The target was the Mth938-like domain-containing protein from Thiofilum.

Target sequence: MKFSEALLDSTYRITGYDAQTLKVNGQVFEQSILLTAQSLEQPWSTKTFRDWGVSDITPLLQLKVEILLIGSGYRYQPLAPELYQLLVEHKQGFEVMDTAAACRTFNLLLMEARSVAAALFIN

Starting antibody Fv, each chain numbered sequentially: VH: QVQLVESGPEMRKPGESLKISCKTSGYKLKYYRIAWVRQLPGKGLQWMGIINAGDGITRYHPSVQGHVTMSTDSSLTTAYLQWSSLKASDTGIYYCARPIPSIIIDSGLQSWGQGTLVTVSS VL: DIQLTQSPDSLAVSLGERATINCKSSQSLYDEDFDKNLLAWYQHKSGQPPKLLFFWASFRASGVSDRFSGSGSGTDFTLTIDNLQAEDVALYYCQHYFGRNKNFGQGTKLEIK

The predicted pose of the binder on its target:
Amino acid sequence: MKFSEALLDSTYRITGYDAQTLKVNGQVFEQSILLTAQSLEQPWSTKTFRDWGVSDITPLLQLKVEILLIGSGYRYQPLAPELYQLLVEHKQGFEVMDTAAACRTFNLLLMEARSVAAALFIN
Amino acid sequence: QVQLVESGPEMRKPGESLKISCKTSGYKLKYYRIAWVRQLPGKGLQWMGIINAGDGITRYHPSVQGHVTMSTDSSLTTAYLQWSSLKASDTGIYYCARPIPSIIIDSGLQSWGQGTLVTVSS
Amino acid sequence: DIQLTQSPDSLAVSLGERATINCKSSQSLYDEDFDKNLLAWYQHKSGQPPKLLFFWASFRASGVSDRFSGSGSGTDFTLTIDNLQAEDVALYYCQHYFGRNKNFGQGTKLEIK
């Protein structure tokens, strides 16, 4: 799947996704990423979305972003109830969606000058 | 209930600088964003761009990229639109506007300032 | 870049009648992930700032009369004003939020016949 590019200088943009890889500024990634307009990290190594726990999500609450996008992988998977509740209690604006949708939404929100982070699982 | 109050009418000559303002009142949001929209004589509305006051990120329409600068003050209560060198073709009305709050997928400008008339002539 | 073309450019309608304004986009404005069309309608009366009428094509903004309705999807959108009143004399604009530049249509002038 190829996404429309936002022309943003010195920023990360998602340029492709399939169930095995994610492309950011043309560079290929095979593991989950944490992405903002200005940063790219891989804090979850080989952990799957299903194995995501409180210790994995707690650092995201310290990101000062308006919107947190969570891409659950190739197919939509709901956020575990304890993680969902943590985000709600923190009053974090967030959406959980399949990763293709999260990629499209991330690029769109960047064009809006929105403050957004995306936690993207590939499969 | 955000109110946007713009600075008053301005008259300038070509080549002069100008900075107009848009002051917010009421509730101040952490992720405060202001769009600028202009109407040139005999033309419709034109979106010029948007600034996020929280991080200073701007997006400019290509037709004004490099010609205007959007900024905010340190108190995050006032947005500015600035020209370093005005052209006669800049004559028009300049509106600031705030996107619909509390939605993820944006689709409109809910609150508008009253407009600033900018006249650039010899 | 997405362009919006409104039709007609100007329209004269008798008081109490229905006014219909169309907006056509060069590309679809439908966002499949949120099931929304990223299109807004505005009323711009002389001497006043623009007023938001609809967002997401058909969602009524606060304070907008139920005589107004927004409809359409994809590339074709319609603003309808029923029971036309004198205060509805204005310029009407569509604007898209699907892409980099948030272009307005060229506007439609509505007058009383």

Nothing was measured at the bench; every structure and every effect on binding was computed.

For heavy R33I/light K102Q, the model expected binding to fall steeply. Heavy Arg33, in CDR-H1, had hydrogen-bonded to the backbone of target Glu112, while light Lys102, in CDR-L3, had formed a salt bridge with its side chain. The variant had no reliable placement. Both holds on Glu112 were altered together, so neither substitution could be blamed alone.

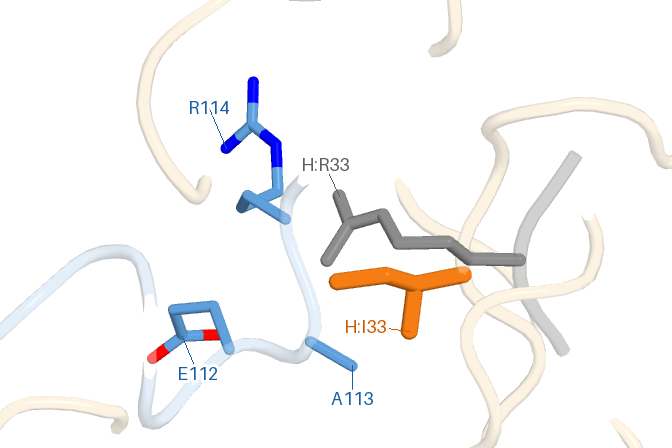
Heavy R33I near target Glu112 and Arg114, overlaid on the earlier pose, with the old side chain gray, the new one orange and target residues blue. Each close-up shows one of several predicted models, with close polar atoms joined by dashes; a bond that most other predictions lack is treated as absent in the text.

The heavy I104Y variant was predicted to bind far worse. In CDR-H3, Ile104 had nestled against target Ile67, Glu95 and Leu109, its backbone hydrogen-bonded to Arg114. With tyrosine, the model could not settle on a complex, suggesting that this partly hydrophobic spot lacked room for a long ring.

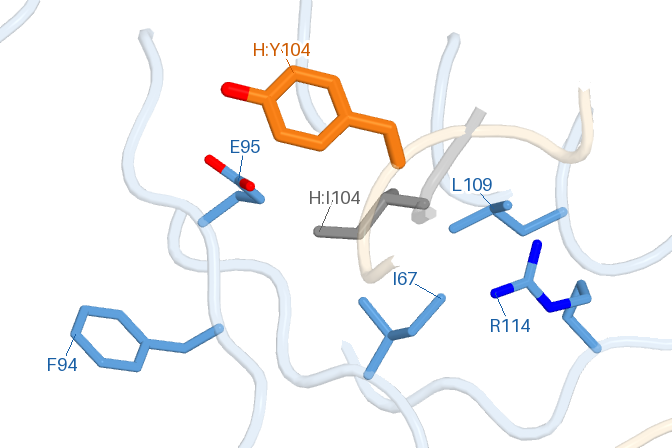
Heavy I104Y with target Ile67, Glu95, Leu109 and Arg114.

Against the incumbent, the best design so far, heavy N52W sharply lowered predicted affinity. Asn52, in CDR-H2, had touched target Ala113 and hydrogen-bonded to its backbone. Tryptophan gave no dependable pose, perhaps because so close an approach to the backbone called for a small polar group.

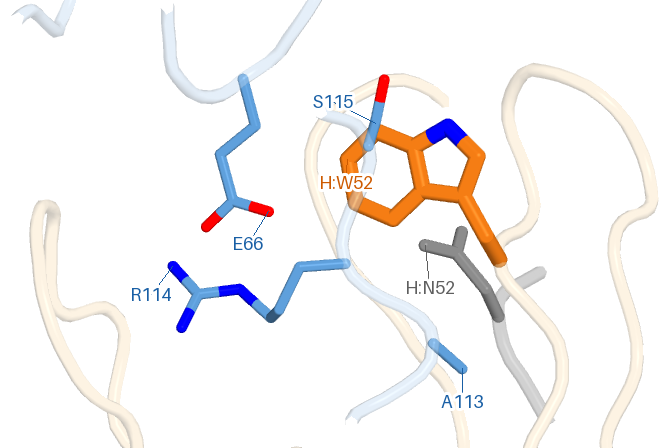
Heavy N52W beside target Ala113, Arg114 and Ser115.

The computed outcome of heavy I57L/D106G was a gain in binding. In CDR-H2, Leu57 kept isoleucine's contact with target Ala113 and also reached Ala37. In CDR-H3, Asp106 had sat near the like charge of target Glu112, whereas Gly106 made a backbone hydrogen bond to it. Wider packing, relief of repulsion or both could have helped, and the pair became the incumbent.

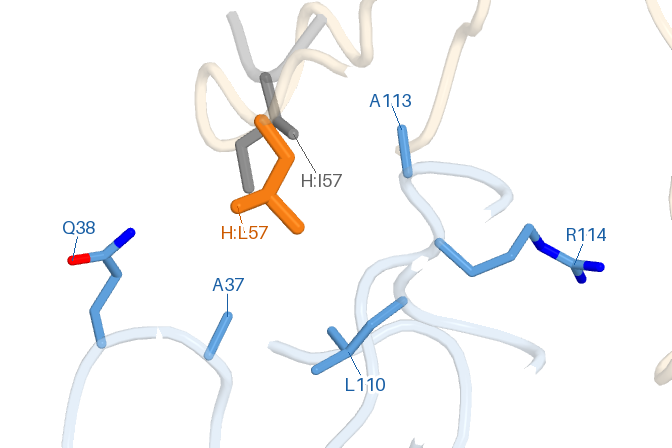
Heavy I57L with target Ala37 and Ala113.

With light L38W, predicted binding was diminished. Both side chains at this CDR-L1 position lay against Leu108 on the target helix. Although heavy Ile105 gained contact with target Leu109, light Glu32 lost its salt bridge to target Arg104, and packing on target Glu95 and Met97 receded. The larger ring seemed to unsettle its surroundings.

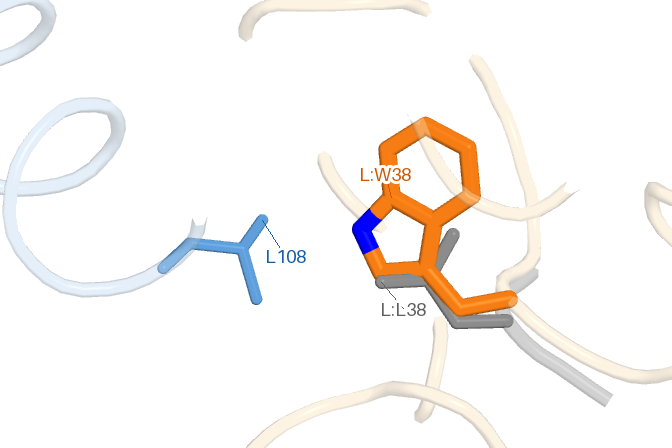
Light L38W against target Leu108.

Once heavy I105S/light R100D was made, the modelled grip was looser than the incumbent's. Heavy Ser105 still touched target Leu108 and added a hydrogen bond to Glu112, and light Asp100 still touched target Met111. But heavy Ile103 and Ile104 lost their backbone hydrogen bonds to target Arg114, which a new one from heavy Ser102 apparently did not offset.

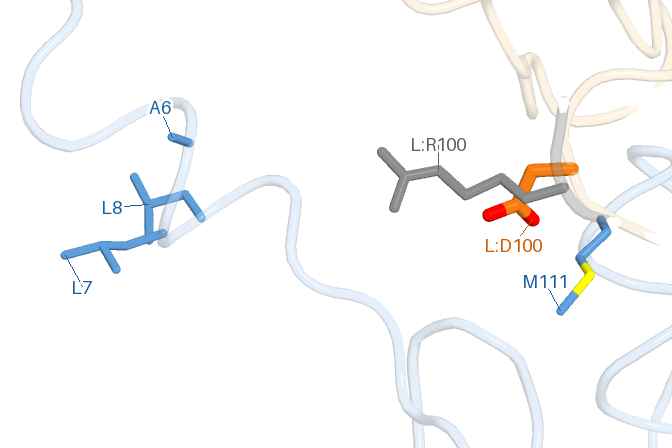
Light R100D with target Leu8 and Met111.

For heavy I103R/G106D, the model expected a large drop in binding. In CDR-H3, Ile103 had made a backbone hydrogen bond to target Arg114, which Arg103 only grazed. Asp106 formed a salt bridge with Arg114, but gave up glycine's hydrogen bond and again put negative charge beside target Glu112. Either substitution might have been responsible.

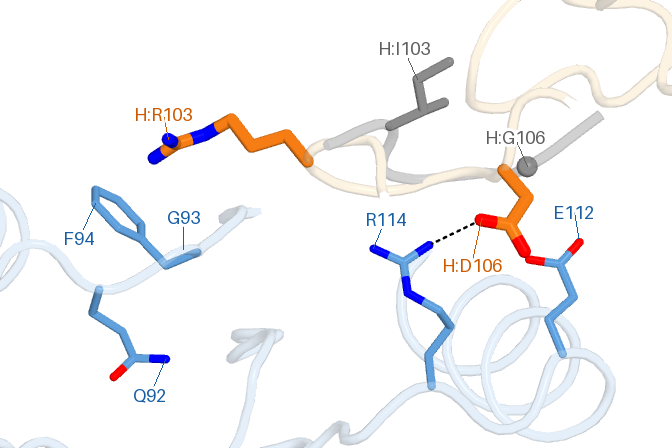
Heavy I103R/G106D with target Gln92, Gly93, Glu112 and Arg114.

The light F98Q variant was expected to bind about as well as the incumbent. Phe98, in CDR-L3, had only brushed target Leu108, and glutamine made no lasting contact. There seemed little to lose here, and the substitution was not kept.

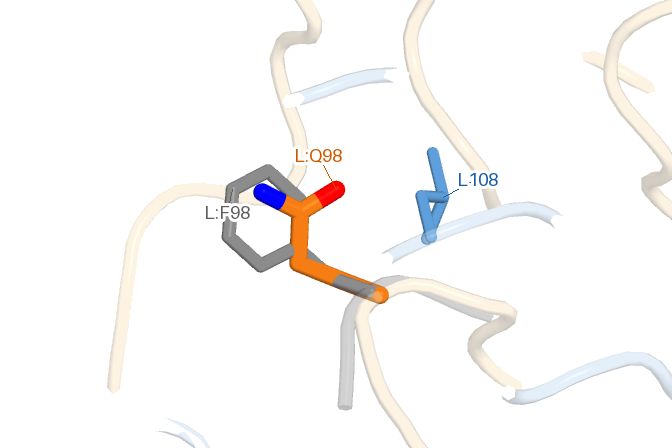
Light F98Q near target Leu108.

Relative to the incumbent, heavy Y31L lowered predicted affinity. Tyr31, in CDR-H1, had rested against target Val65, Glu66 and Ser115 and hydrogen-bonded to the Val65 backbone. Leucine, shorter and without a hydroxyl, held none of these contacts, which likely explained the loss.

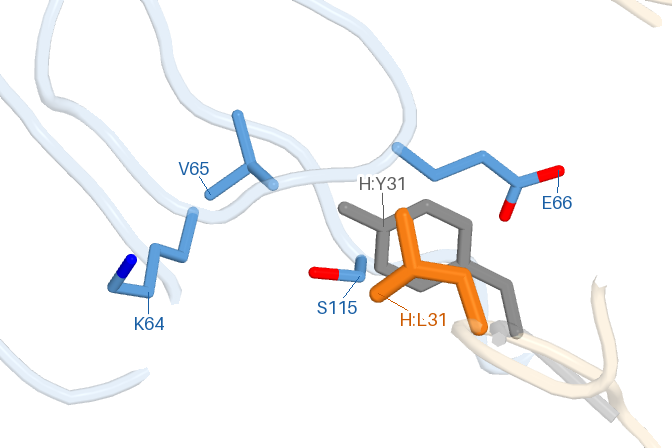
Heavy Y31L with target Val65, Glu66 and Ser115.

The computed outcome of light F34L was a severe loss of binding. Phe34, in CDR-L1, had lain across Met97 on a target strand and Thr105 on the helix. Leucine left the pose uncertain. Greasiness alone was evidently insufficient, and the flat ring may have mattered.

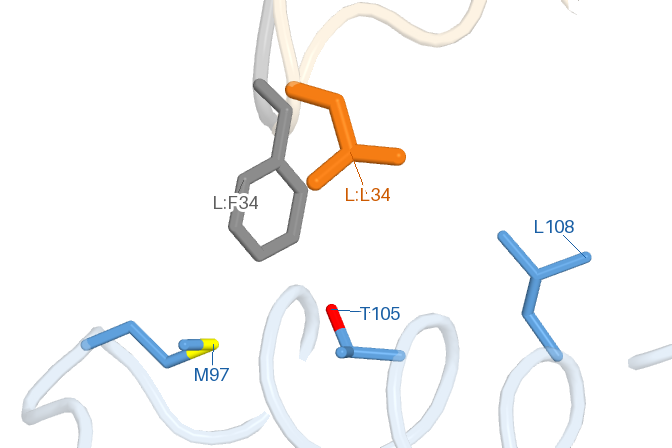
Light F34L with target Met97 and Thr105.

With light D33E/Y97F, predicted binding was greatly diminished. Asp33, in CDR-L1, had touched target Ala101 and formed a salt bridge with Arg104, while Tyr97, in CDR-L3, had skimmed target Leu108 and Glu112. No credible complex emerged. Both substitutions looked conservative, yet the longer acid or the missing hydroxyl may have upset a precise fit.

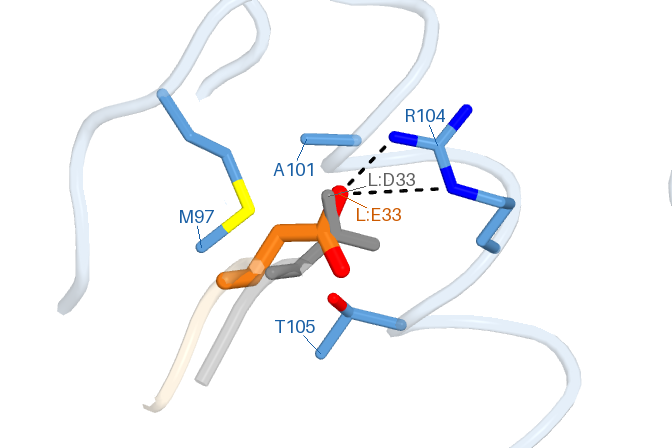
Light D33E with target Ala101 and Arg104.

Once light F34H was made, the binder was predicted to grip more tightly. Histidine gave up phenylalanine's contact with target Met97, but stayed against Thr105 and added a hydrogen bond to Glu95. Unlike leucine, it kept a flat ring, and its polar nitrogen plausibly suited the neighbouring acid. This variant became the incumbent.

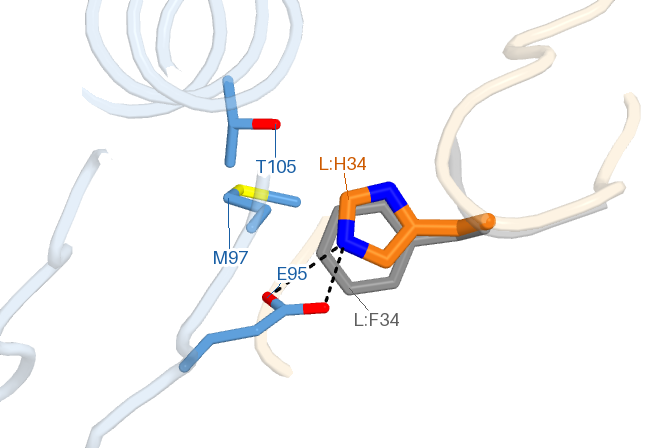
Light F34H with target Glu95, Met97 and Thr105.

For heavy N52I/light G99Y, the model expected binding to fall steeply. Isoleucine's side chain could not replace heavy Asn52's hydrogen bond to the target Ala113 backbone, and tyrosine added bulk where light Gly99 had just reached target Leu108 and Met111. The pose was unresolved. This echoed heavy N52W, though the light substitution could have contributed.

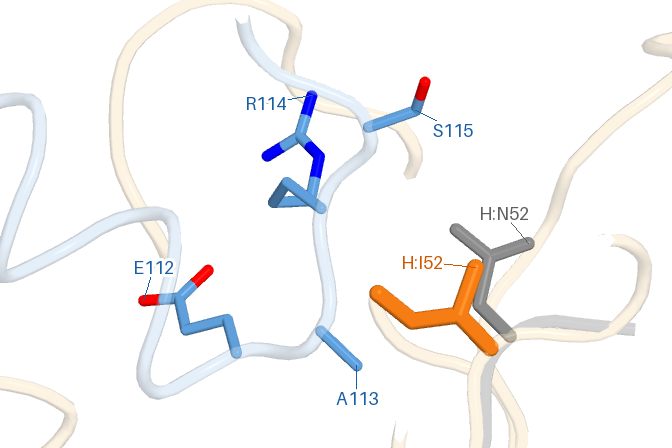
Heavy N52I near target Ala113, overlaid on the earlier pose.

The heavy I50Y/I103T variant was predicted to bind worse. In CDR-H2, Ile50 had touched target Glu112, and Tyr50 added hydrogen bonds to the backbones of Glu112 and Ala113. Thr103 preserved the backbone bond to target Arg114. Elsewhere, heavy Ile104 gained target Ile67, but contacts with target Leu109, Met111 and Ser115 were lost, possibly outweighing the new bonds.

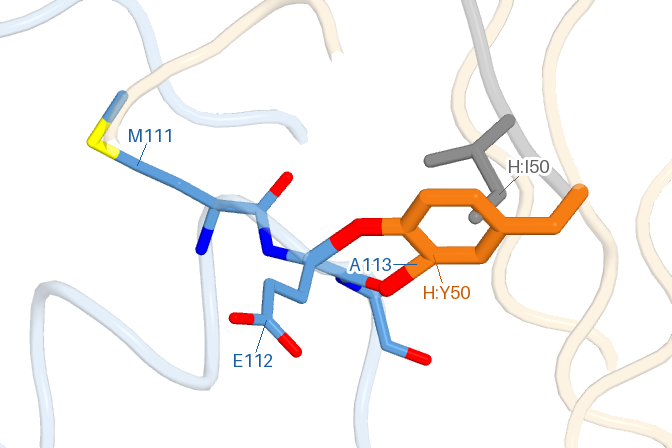
Heavy I50Y with target Met111, Glu112 and Ala113.

Against the incumbent, heavy I103R raised predicted affinity and was carried forward. Arginine kept the backbone hydrogen bond to target Arg114 without a steady side-chain contact. Heavy Arg59 gained a hydrogen bond to target Thr11, and heavy Ile104 lost target Leu109, so the contacts did not clearly explain the gain. The result cast suspicion on Asp106 in the earlier I103R/G106D variant, although that variant also lacked light His34.

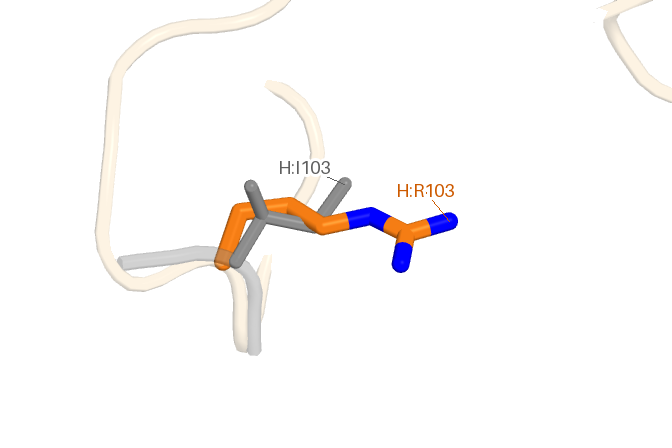
Heavy I103R, with no target residue close enough to draw.

The computed outcome of heavy I50K was a large loss of binding. Ile50 had only lightly touched target Met111, Glu112 and Ala113. Lysine hydrogen-bonded to the Ala113 backbone, but the pose shifted. Heavy Arg33 exchanged its bond to the target Glu112 backbone for a salt bridge with Glu66, and heavy Asn52 lost its packing on Ala113. As with tyrosine, a longer side chain here seemed to gain bonds at the expense of other contacts.

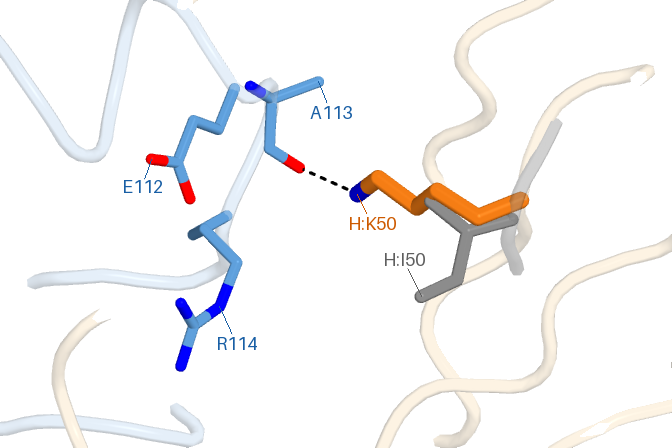
Heavy I50K with target Glu112, Ala113 and Arg114, the old binder overlaid on the new pose.

With heavy A53L, predicted binding was essentially preserved. Neither side chain at this CDR-H2 position steadily touched the target. Heavy Arg59 lost both its hydrogen bond to target Thr11 and its unfavorable proximity to Arg13, changes that may have cancelled out. The incumbent stayed.

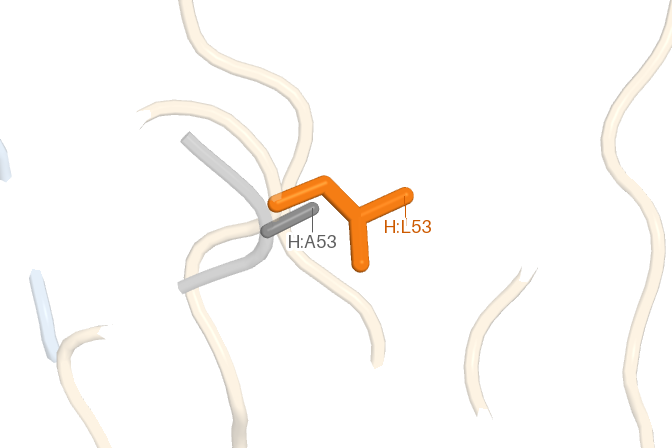
Heavy A53L, with no target residue close enough to draw.

The best design overall carried heavy I57L/I103R/D106G and light F34H. It was predicted to bind far better than the starting antibody, with moderate confidence in the modelled interface.

Final sequence: VH: QVQLVESGPEMRKPGESLKISCKTSGYKLKYYRIAWVRQLPGKGLQWMGIINAGDGLTRYHPSVQGHVTMSTDSSLTTAYLQWSSLKASDTGIYYCARPIPSRIIGSGLQSWGQGTLVTVSS VL: DIQLTQSPDSLAVSLGERATINCKSSQSLYDEDHDKNLLAWYQHKSGQPPKLLFFWASFRASGVSDRFSGSGSGTDFTLTIDNLQAEDVALYYCQHYFGRNKNFGQGTKLEIK

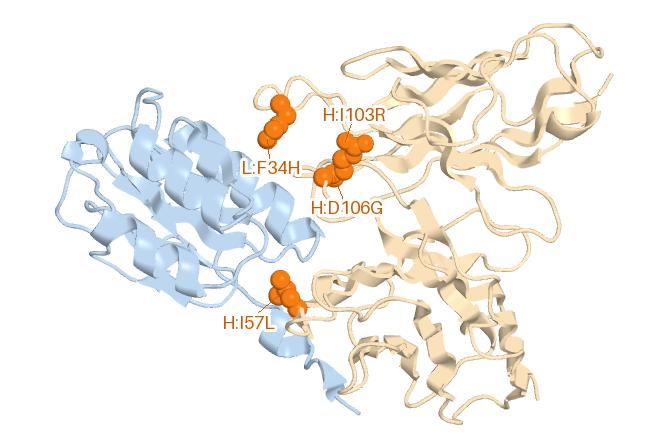
The final complex, with the target pale blue, the binder pale orange and side chains differing from the start as orange spheres.

The predictions favored a binder that held target Glu112, Ala113 and Arg114 through hydrogen bonds involving backbone atoms. On the heavy chain, that meant Arg33, a small polar Asn52, and the backbones of residues 103, 104 and 106, with glycine preferred to an acid near Glu112. Around these, they favored aliphatic heavy Leu57 and Ile104, heavy Tyr31 against target Glu66 and Ser115, and heavy Arg103, for reasons that remained unclear.

Along the target helix, the favored designs kept acidic light Glu32 and Asp33 facing Arg104 and light Leu38 against Leu108, and placed a polar ring, light His34, between Thr105 and Glu95. The predictions argued against large rings at heavy 52, heavy 104 and light 38, long side chains at heavy 50, and leucine in place of the rings at heavy 31 and light 34. A new hydrogen bond or salt bridge was no assurance of a predicted gain when established contacts were lost along with it.